The target is GDP-D-glucose phosphorylase 1 from flowering plants (Mesangiospermae), or possibly one domain of it: MAAEAGSPYFRLGYNSLGAFATINHLHFQAYYLSVPFPIEKAPTERIPVKCQSENGVKVSRLLNYPVRGLVYEGGNSVQDLSDMVVGACIWLQENNVPFNVLISDTGRKIFLLPQCYAEKQALGEVSQELLDTQVNPAVWEISGHMVLKRRKDYEEASEAYAWRLLAEVSLSEERFKEVETYIFAATGLVESLDEQMDADETMASTSQSSPPVATPLPEDCLVLQ

The starting design is a 92-residue minibinder: VSYVFFDDDDNELAEIDADGNLTITDYDVLDDDEAAAFQDEVGTDDPAEVAASFAAILKEQLGSVIVAIKDPDGNEIETQYIKHFNFDSFRQ

Backbone model:
């Protein structure tokens, strides 16, 4: 891994097909932000699982945030962390579950965010009020950088409004637990009731790395209706 | 394209030109030292990425920001309205 980016402000975002990717091919988008995104400040709950290969990767659930998601940290190396997340993403793609990914903390913290908003729209399950906003949340909006299209929404939007919009993106609690179970099975994660915190660690000589693709593309509002 | 940033009262705050260069218009928002620090940290000269990163900073600092996107002839082609939502108040 190239060691060219050591900035704690660096973020990468990824949007899968069906999770409002603006371009019809795989790409990452870069942000440099001096403060954390709101999602980065959300509390998390450790999931008592470990990889059977003992790769040191820790997995948590987002708490107190409108979108459900998994948070990956640790690993005995950057490769261990990335391999775990890539395996989860492959399962999601193979099973037609749209998702967004936020990479933060110099690559050491990865948010995996399955979503279903496009499907809800197609099924008529999203209220007309939310549809009228013309906002299709992708990784940056889900992370807390809300871009609104109408001046009225901008002037009137509250945190309760923004919460409700993002909550529509999220999988239900039942579906999320189901997806979580499948991801853990596909990536070799098994329950570990007695090794939650202390198994990770810190003695790791893992170096920080730059993102594999440093092609900064704008998250333009390319709305295809 | 270029990007012009406004506050809620439509006062111009800053511009980012087609080469990714930031110019501060309202020094109460950022001074020259802060603008230079931002440009050193942003690590790109792609104007859209510079604008997105700068909008995030203004949103955190001011709570909100309006971004007008202009074509090379100076015509406004899009306006984005960006508002800060941190969700700490919804701890349940």
């Amino acid at each position: 891994m190239a060691a060219e980016a050591g900035s704690p402000y660096f973020r990468l975002g990824y949007n899968s097909l069906g999770a409002f990717a603006t371009i019809n091919h795989l790409h990452f988008q870069a942000y440099y932000l001096s403060v954390p995104f709101p999602i980065e400040k959300a509390p998390t709950e450790r999931i008592p699982v470990k990889c059977q290969s003992e790769n040191g990767v820790k997995v948590s659930r987002l708490l107190n945030y409108p979108v459900r998601g998994l948070v990956y940290e640790g690993g005995n190396s950057v490769q261990d962390l990335s391999d775990m997340v890539v395996g989860a993403c492959i399962w999601l793609q193979e099973n037609n579950v749209p998702f967004n990914v936020l990479i933060s903390d110099t690559g050491r913290k990865i948010f995996l965010l399955p979503q279903c908003y496009a499907e809800k729209q197609a099924l008529g399950e999203v209220s007309q009020e939310l549809l009228d906003t013309q906002v299709n949340p992708a990784v940056w909006e889900i992370s807390g950088h809300m871009v609104l299209k109408r001046r009225k929404d901008y002037e009137e939007a509250s945190e309760a409004y923004a919460w409700r919009l993002l909550a529509e993106v999220s999988l239900s609690e039942e579906r999320f637990k189901e997806v979580e179970t499948y991801i853990f099975a596909a990536t070799g994660l098994v329950e570990s009731l007695d090794e939650q915190m202390d198994a990770d660690e810190t003695m790791a000589s893992t170096s920080q790395s730059s993102p594999p693709v440093a092609t900064p593309l704008p998250e333009d509002c390319l709305v295809l209706q | 394209v270029s990007y012009v940033f406004f506050d809620d009262d439509d006062n111009e705050l800053a511009e980012i030109d087609a080469d990714g260069n930031l110019t501060i218009t309202d020094y109460d928002v950022l001074d020259d030292d802060e603008a230079a620090a931002f440009q050193d940290e942003v690590g790109t000269d792609d104007p859209a990425e510079v604008a997105a990163s700068f909008a995030a900073i203004l949103k955190e600092q001011l709570g909100s920001v309006i971004v007008a996107i202009k074509d090379p002839d100076g015509n406004e082609i899009e306006t984005q309205y960006i508002k800060h939502f941190n969700f700490d108040s919804f701890r349940q």

The binder's fifth strand pairs with the target strand containing Met146 and Leu148, while its second helix lies along target Tyr31 to Val35. Its tail reaches the target helix bearing Glu159, Trp163 and Leu166. All structures and outcomes here are computed predictions, not laboratory measurements.

Mutations always refer to the binder. Each candidate is built from and compared with the current lead, initially the starting design.

## V42L/K83I

Binder Val42 grazes target Tyr32, while binder Lys83 pairs with target Met146 and hydrogen-bonds to the target backbone at Tyr154 and Ala157. Is binding better after V42L/K83I, or not?

Not better: predicted binding is about the same, and neither mutation is kept. The leucine has no steady contact. The isoleucine loses the lysine's side-chain hydrogen bonds but retains the backbone pairing and packing against target Tyr154, which may matter more.

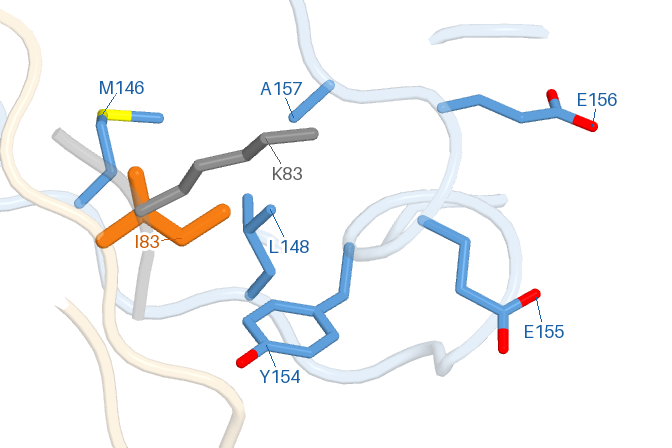
K83I near target Met146, Tyr154 and Ala157, with the old side chain gray, the new one orange and target residues blue. Here and below, any dashes link polar atoms that lie close in one sampled model; only those that persist from model to model count as bonds in the text.

## S53A

In the second helix, binder Ser53 hydrogen-bonds to the backbone of target Tyr32. What effect does S53A have on affinity?

No discernible effect is predicted, so serine stays. Alanine lacks the hydroxyl and only brushes that tyrosine, suggesting that the bond contributes little.

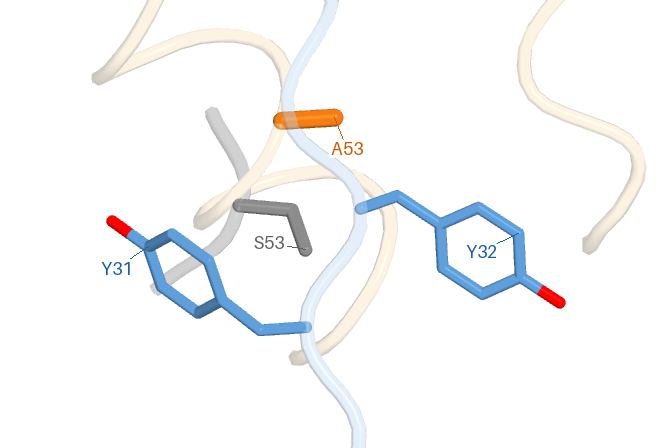
S53A beside target Tyr31 and Tyr32.

## E41K

Binder Glu41, in the first helix, skims target Ser7, Tyr9 and Tyr32. Is the E41K candidate at least as good as the current lead?

Yes, it roughly matches the lead in the prediction, without replacing it. The lysine just reaches target Tyr32, and hydrogen bonds appear elsewhere. Charge seems to matter little at this peripheral position.

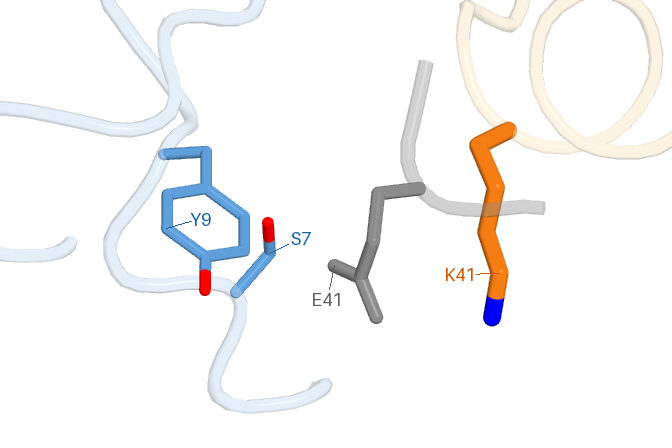
E41K near target Ser7 and Tyr9.

## A52I/H84R

Binder Ala52, in the second helix, rests against target Tyr31; binder His84, in the fifth strand, has no steady partner. Does A52I/H84R give better affinity than the current lead has?

Yes, predicted affinity is better, and this candidate becomes the lead. The isoleucine lightly touches target Phe28, the arginine has no lasting contact, and binder Ser53 now meets target Tyr31. The helix may sit better, but neither mutation can be credited alone.

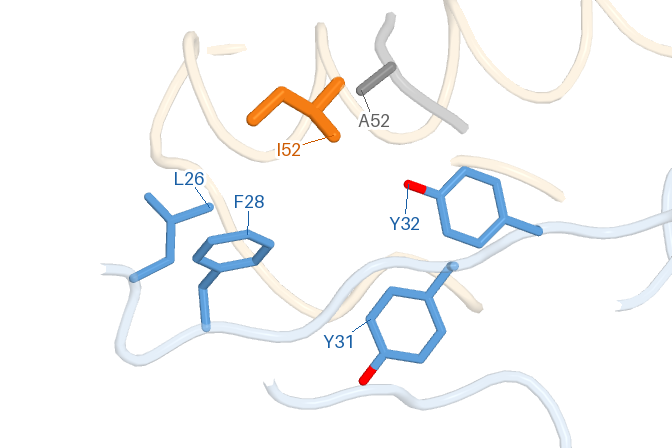
A52I among target Leu26, Phe28, Tyr31 and Tyr32.

## E41N

Binder Glu41 now lies against target Leu33. Does E41N raise, lower or preserve binding?

It lowers predicted binding and is set aside. The shorter asparagine makes no steady contact, while binder Ser53 and Ile82 lose their packing with target Tyr31 and His145, respectively. These losses may outweigh the hydrogen bonds gained elsewhere.

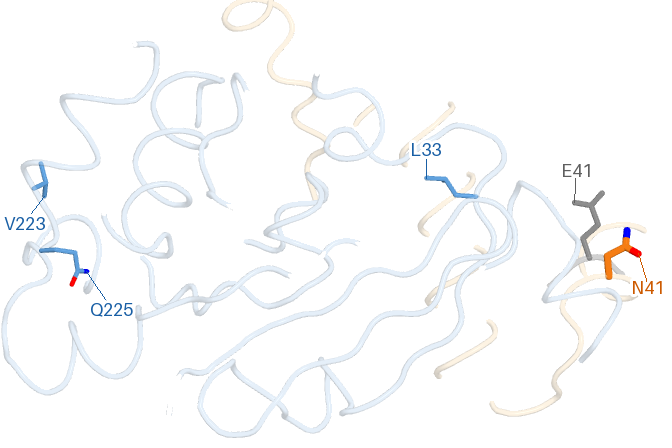
E41N with target Leu33, Val223 and Gln225.

## F90D

In the tail, binder Phe90 lies against target Glu159, Ala160 and Trp163. Does F90D leave binding intact?

Yes, and it improves modelled binding, giving a new lead. The aspartate has no steady target contact, while binder Phe87 gains contacts with target Pro38 and Gly144. Replacing a bulky ring with a side chain comfortable in water may let the tail settle better.

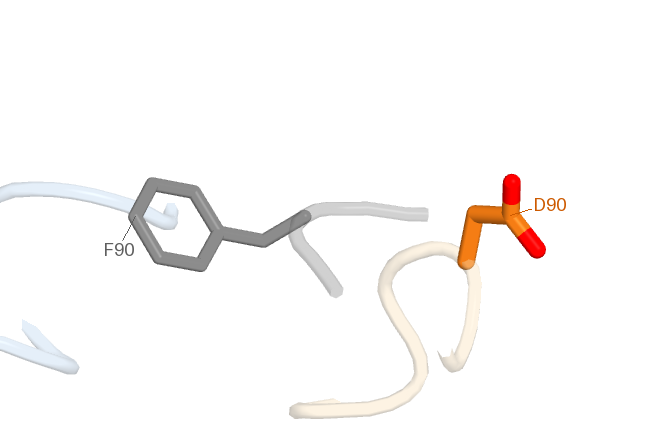
F90D, with the old binder laid onto the new pose and no target residue near enough to draw.

## V42L

Binder Val42, in a loop, has no steady target contact in the current lead. Is binding better after V42L alone, or not?

It is predicted to be far worse, so valine stays. Leucine presses against target Tyr32, the pose shifts, and binder Phe87 leaves target Pro38 and Gly144. Because V42L is tolerated alongside K83I in the starting design, the cost of extra bulk probably depends on the surrounding sequence.

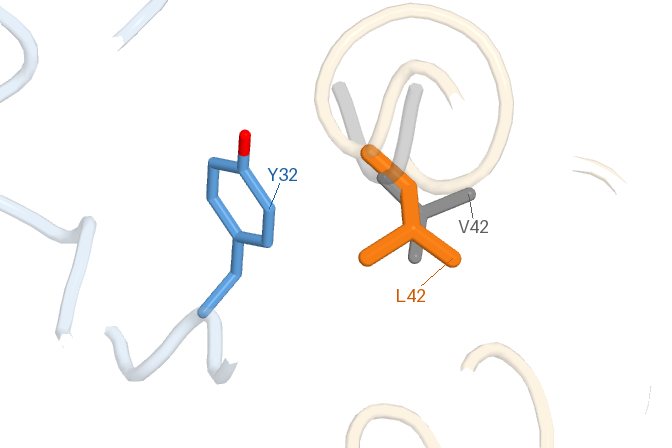
V42L beside target Tyr32, with the old binder laid onto the new pose.

## R84E

Binder Arg84 makes only glancing contact with target Glu159. How does the charge reversal R84E affect affinity?

Computed affinity decreases sharply, and arginine is retained. Glutamate sits against target Pro38 and His145, while binder Phe87 and Ile82 lose their respective contacts with those residues. It may displace more useful hydrophobic packing, although the role of charge itself is unclear.

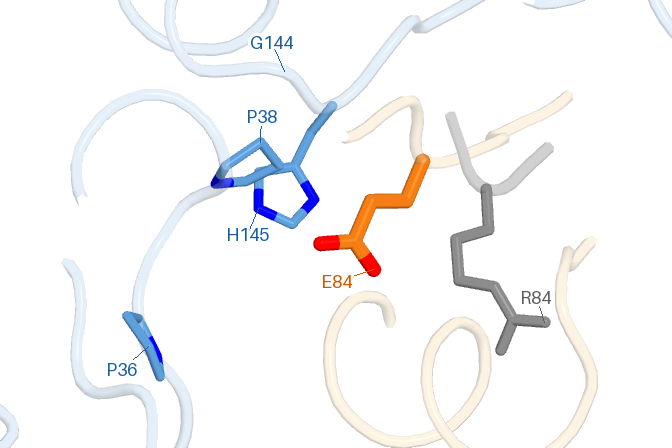
R84E near target Pro36, Pro38, Gly144 and His145.

## Y27P/E49I

Neither binder Tyr27, in a loop, nor binder Glu49, in the second helix, steadily touches the target. Does Y27P/E49I at least match the current lead?

No, it falls far short in the prediction, and both mutations are dropped. Proline makes no steady contact, isoleucine grazes target Tyr32, and the binder shifts, separating its Ile82 from target His145. A constrained loop or a lost surface charge could be responsible, but the pair cannot distinguish them.

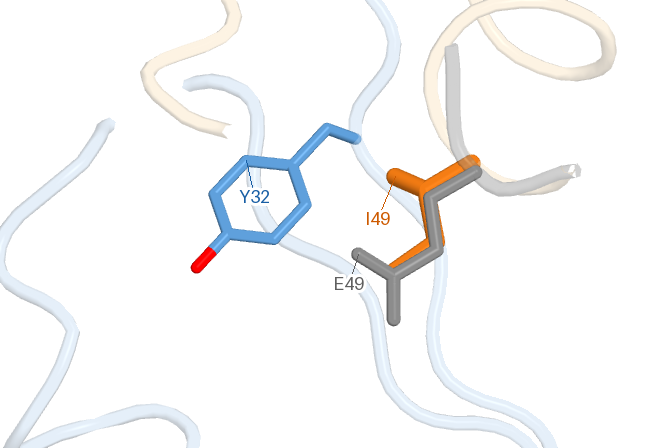
E49I near target Tyr32, with the old binder laid onto the new pose.

## K59L

Binder Lys59, in the second helix, hydrogen-bonds to target His145. Does K59L give better affinity than the current lead has?

Yes, better affinity is predicted, and the mutation is carried forward. Leucine nestles against target Trp140 and His145, and binder Ala56 also reaches that tryptophan. Binder Lys83 regains its backbone pairing with target Met146. This aromatic patch appears to suit a hydrophobic side chain better than a charged one.

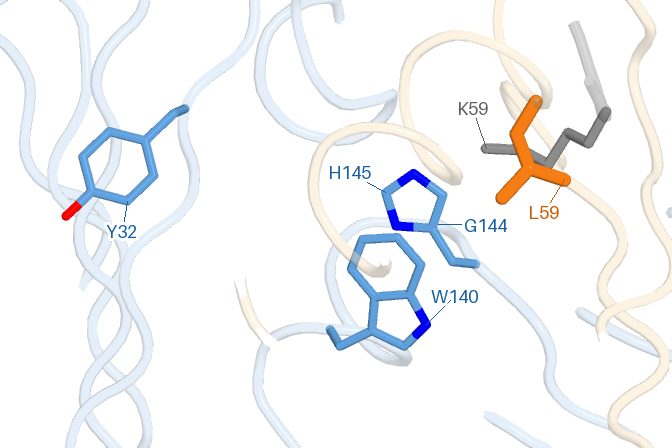
K59L with target Tyr32, Trp140, Gly144 and His145.

## F87Q

In the tail, binder Phe87 sits among target Tyr65, Pro66, Glu159, Ala162, Trp163 and Leu166. Does F87Q raise, lower or preserve binding?

It greatly lowers predicted binding, so phenylalanine stays. Glutamine leaves the pocket and merely brushes target Pro38 and Lys41. A polar amide is probably a poor substitute for a ring in these largely hydrophobic surroundings.

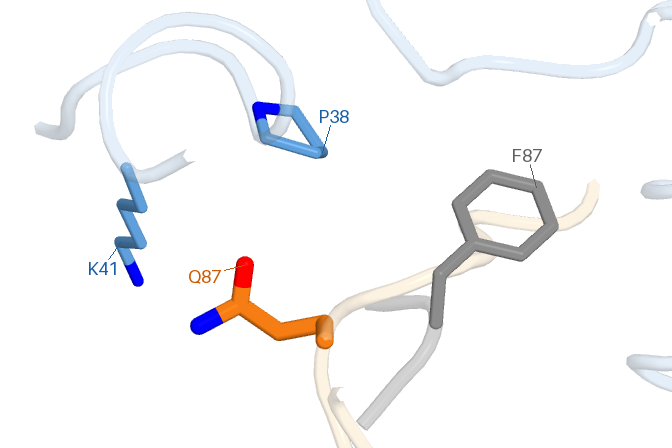
F87Q near target Pro38 and Lys41, with the old binder laid onto the new pose.

## E41N revisited

Binder Glu41 now skims target Tyr32 and Ser34. Does E41N leave binding intact in this lead?

Yes, predicted binding is essentially untouched, and the lead stands. Asparagine rests against target Tyr9 this time. Having a partner may explain why it avoids its earlier penalty.

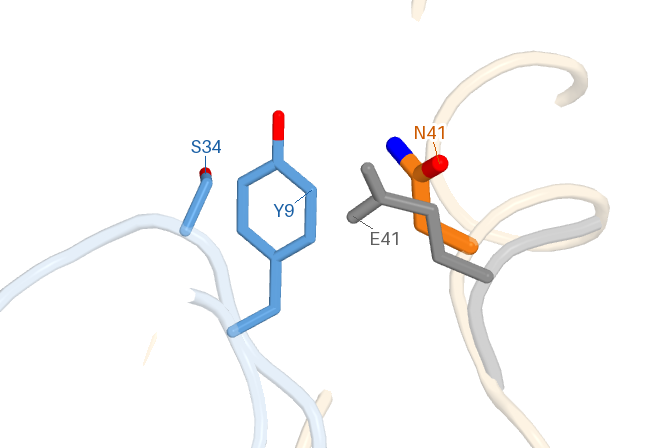
E41N near target Tyr9 and Ser34.

## E60A

Binder Glu60, in the second helix, leans on target Val35. Is binding better after E60A, or not?

Not better: modelled binding is about the same, and glutamate stays. Alanine keeps the valine contact, suggesting that the carboxylate adds little.

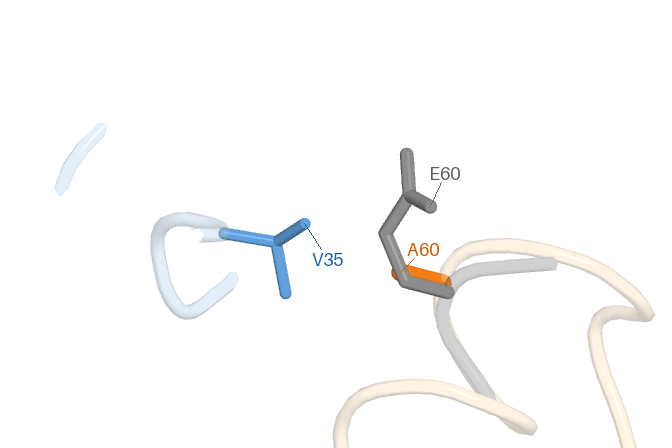
E60A beside target Val35.

## Q80F

Binder Gln80, in the fifth strand, lies against target Val147. What does Q80F do to affinity?

It has no discernible effect on predicted affinity and is not adopted. The ring keeps that contact and adds target Ile23 and Lys149, while the pose shifts. The rearrangement may offset any benefit from broader packing.

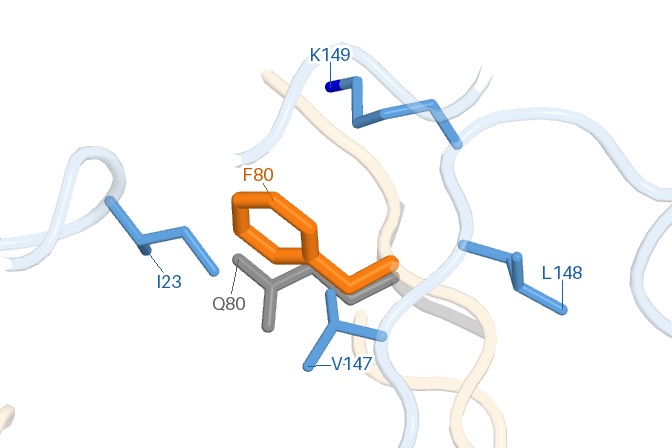
Q80F among target Ile23, Val147, Leu148 and Lys149.

## I57V/Q80R

Binder Ile57, in the second helix, grazes target Leu33 and Val35, while binder Gln80 rests on target Val147. Is I57V/Q80R at least as good as the current lead?

Yes, it is predicted to be about equal, so the lead is unchanged. Valine still brushes target Val35, and arginine keeps the contact with target Val147. Position 80 appears to accept quite different side chains.

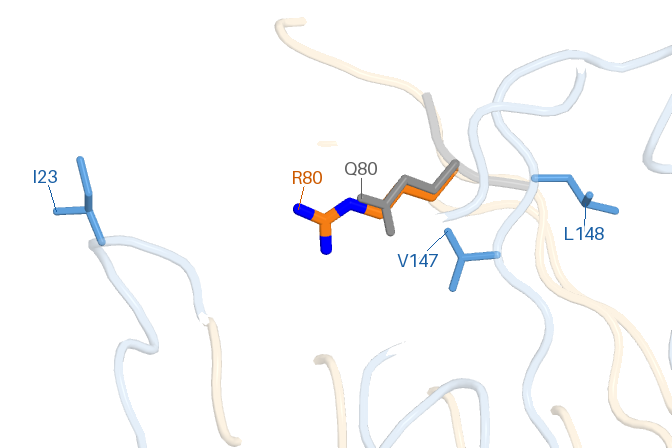
Q80R near target Ile23, Val147 and Leu148.

## Which design ranks highest?

The best design carries A52I/K59L/H84R/F90D. It ranks far above the start in predicted binding, and its interface is modelled with confidence.

Its sequence is: VSYVFFDDDDNELAEIDADGNLTITDYDVLDDDEAAAFQDEVGTDDPAEVAISFAAILLEQLGSVIVAIKDPDGNEIETQYIKRFNFDSDRQ

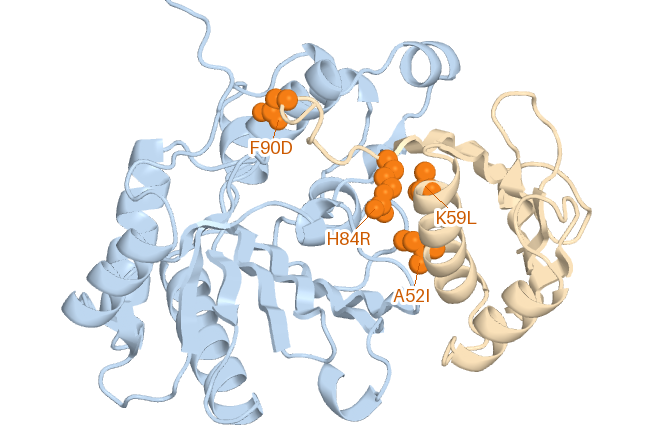
The final complex, with the target pale blue, the binder pale orange and side chains that differ from the start as orange spheres.

## What does this target want from a binder?

The predictions favor a paired strand flanked by hydrophobic packing. Binder Tyr81, Lys83 and Phe85 make backbone hydrogen bonds with target Leu148, Met146 and Gly144, respectively. Binder Asp8, Asp10, Ser64 and Ile66 gather around target Arg151 and Tyr154, although no candidate tests their importance.

The clearest preferences are an aromatic ring at binder position 87, in the pocket beside target Trp163, and leucine at binder position 59, against target Trp140 and His145. Aspartate is favored over phenylalanine at binder position 90. Binder Ile52 and Arg84 are favored as a pair: in the final model, the isoleucine meets target Tyr31 and Trp140, and the arginine hydrogen-bonds to the backbone of target Pro36.

Binder positions 53, 60 and 80 tolerate the substitutions tried, whereas the effects at 41 and 42 depend on context. The predictions argue against glutamine at 87, glutamate at 84, the Y27P/E49I combination and, in the one setting where it is tried alone, leucine at 42.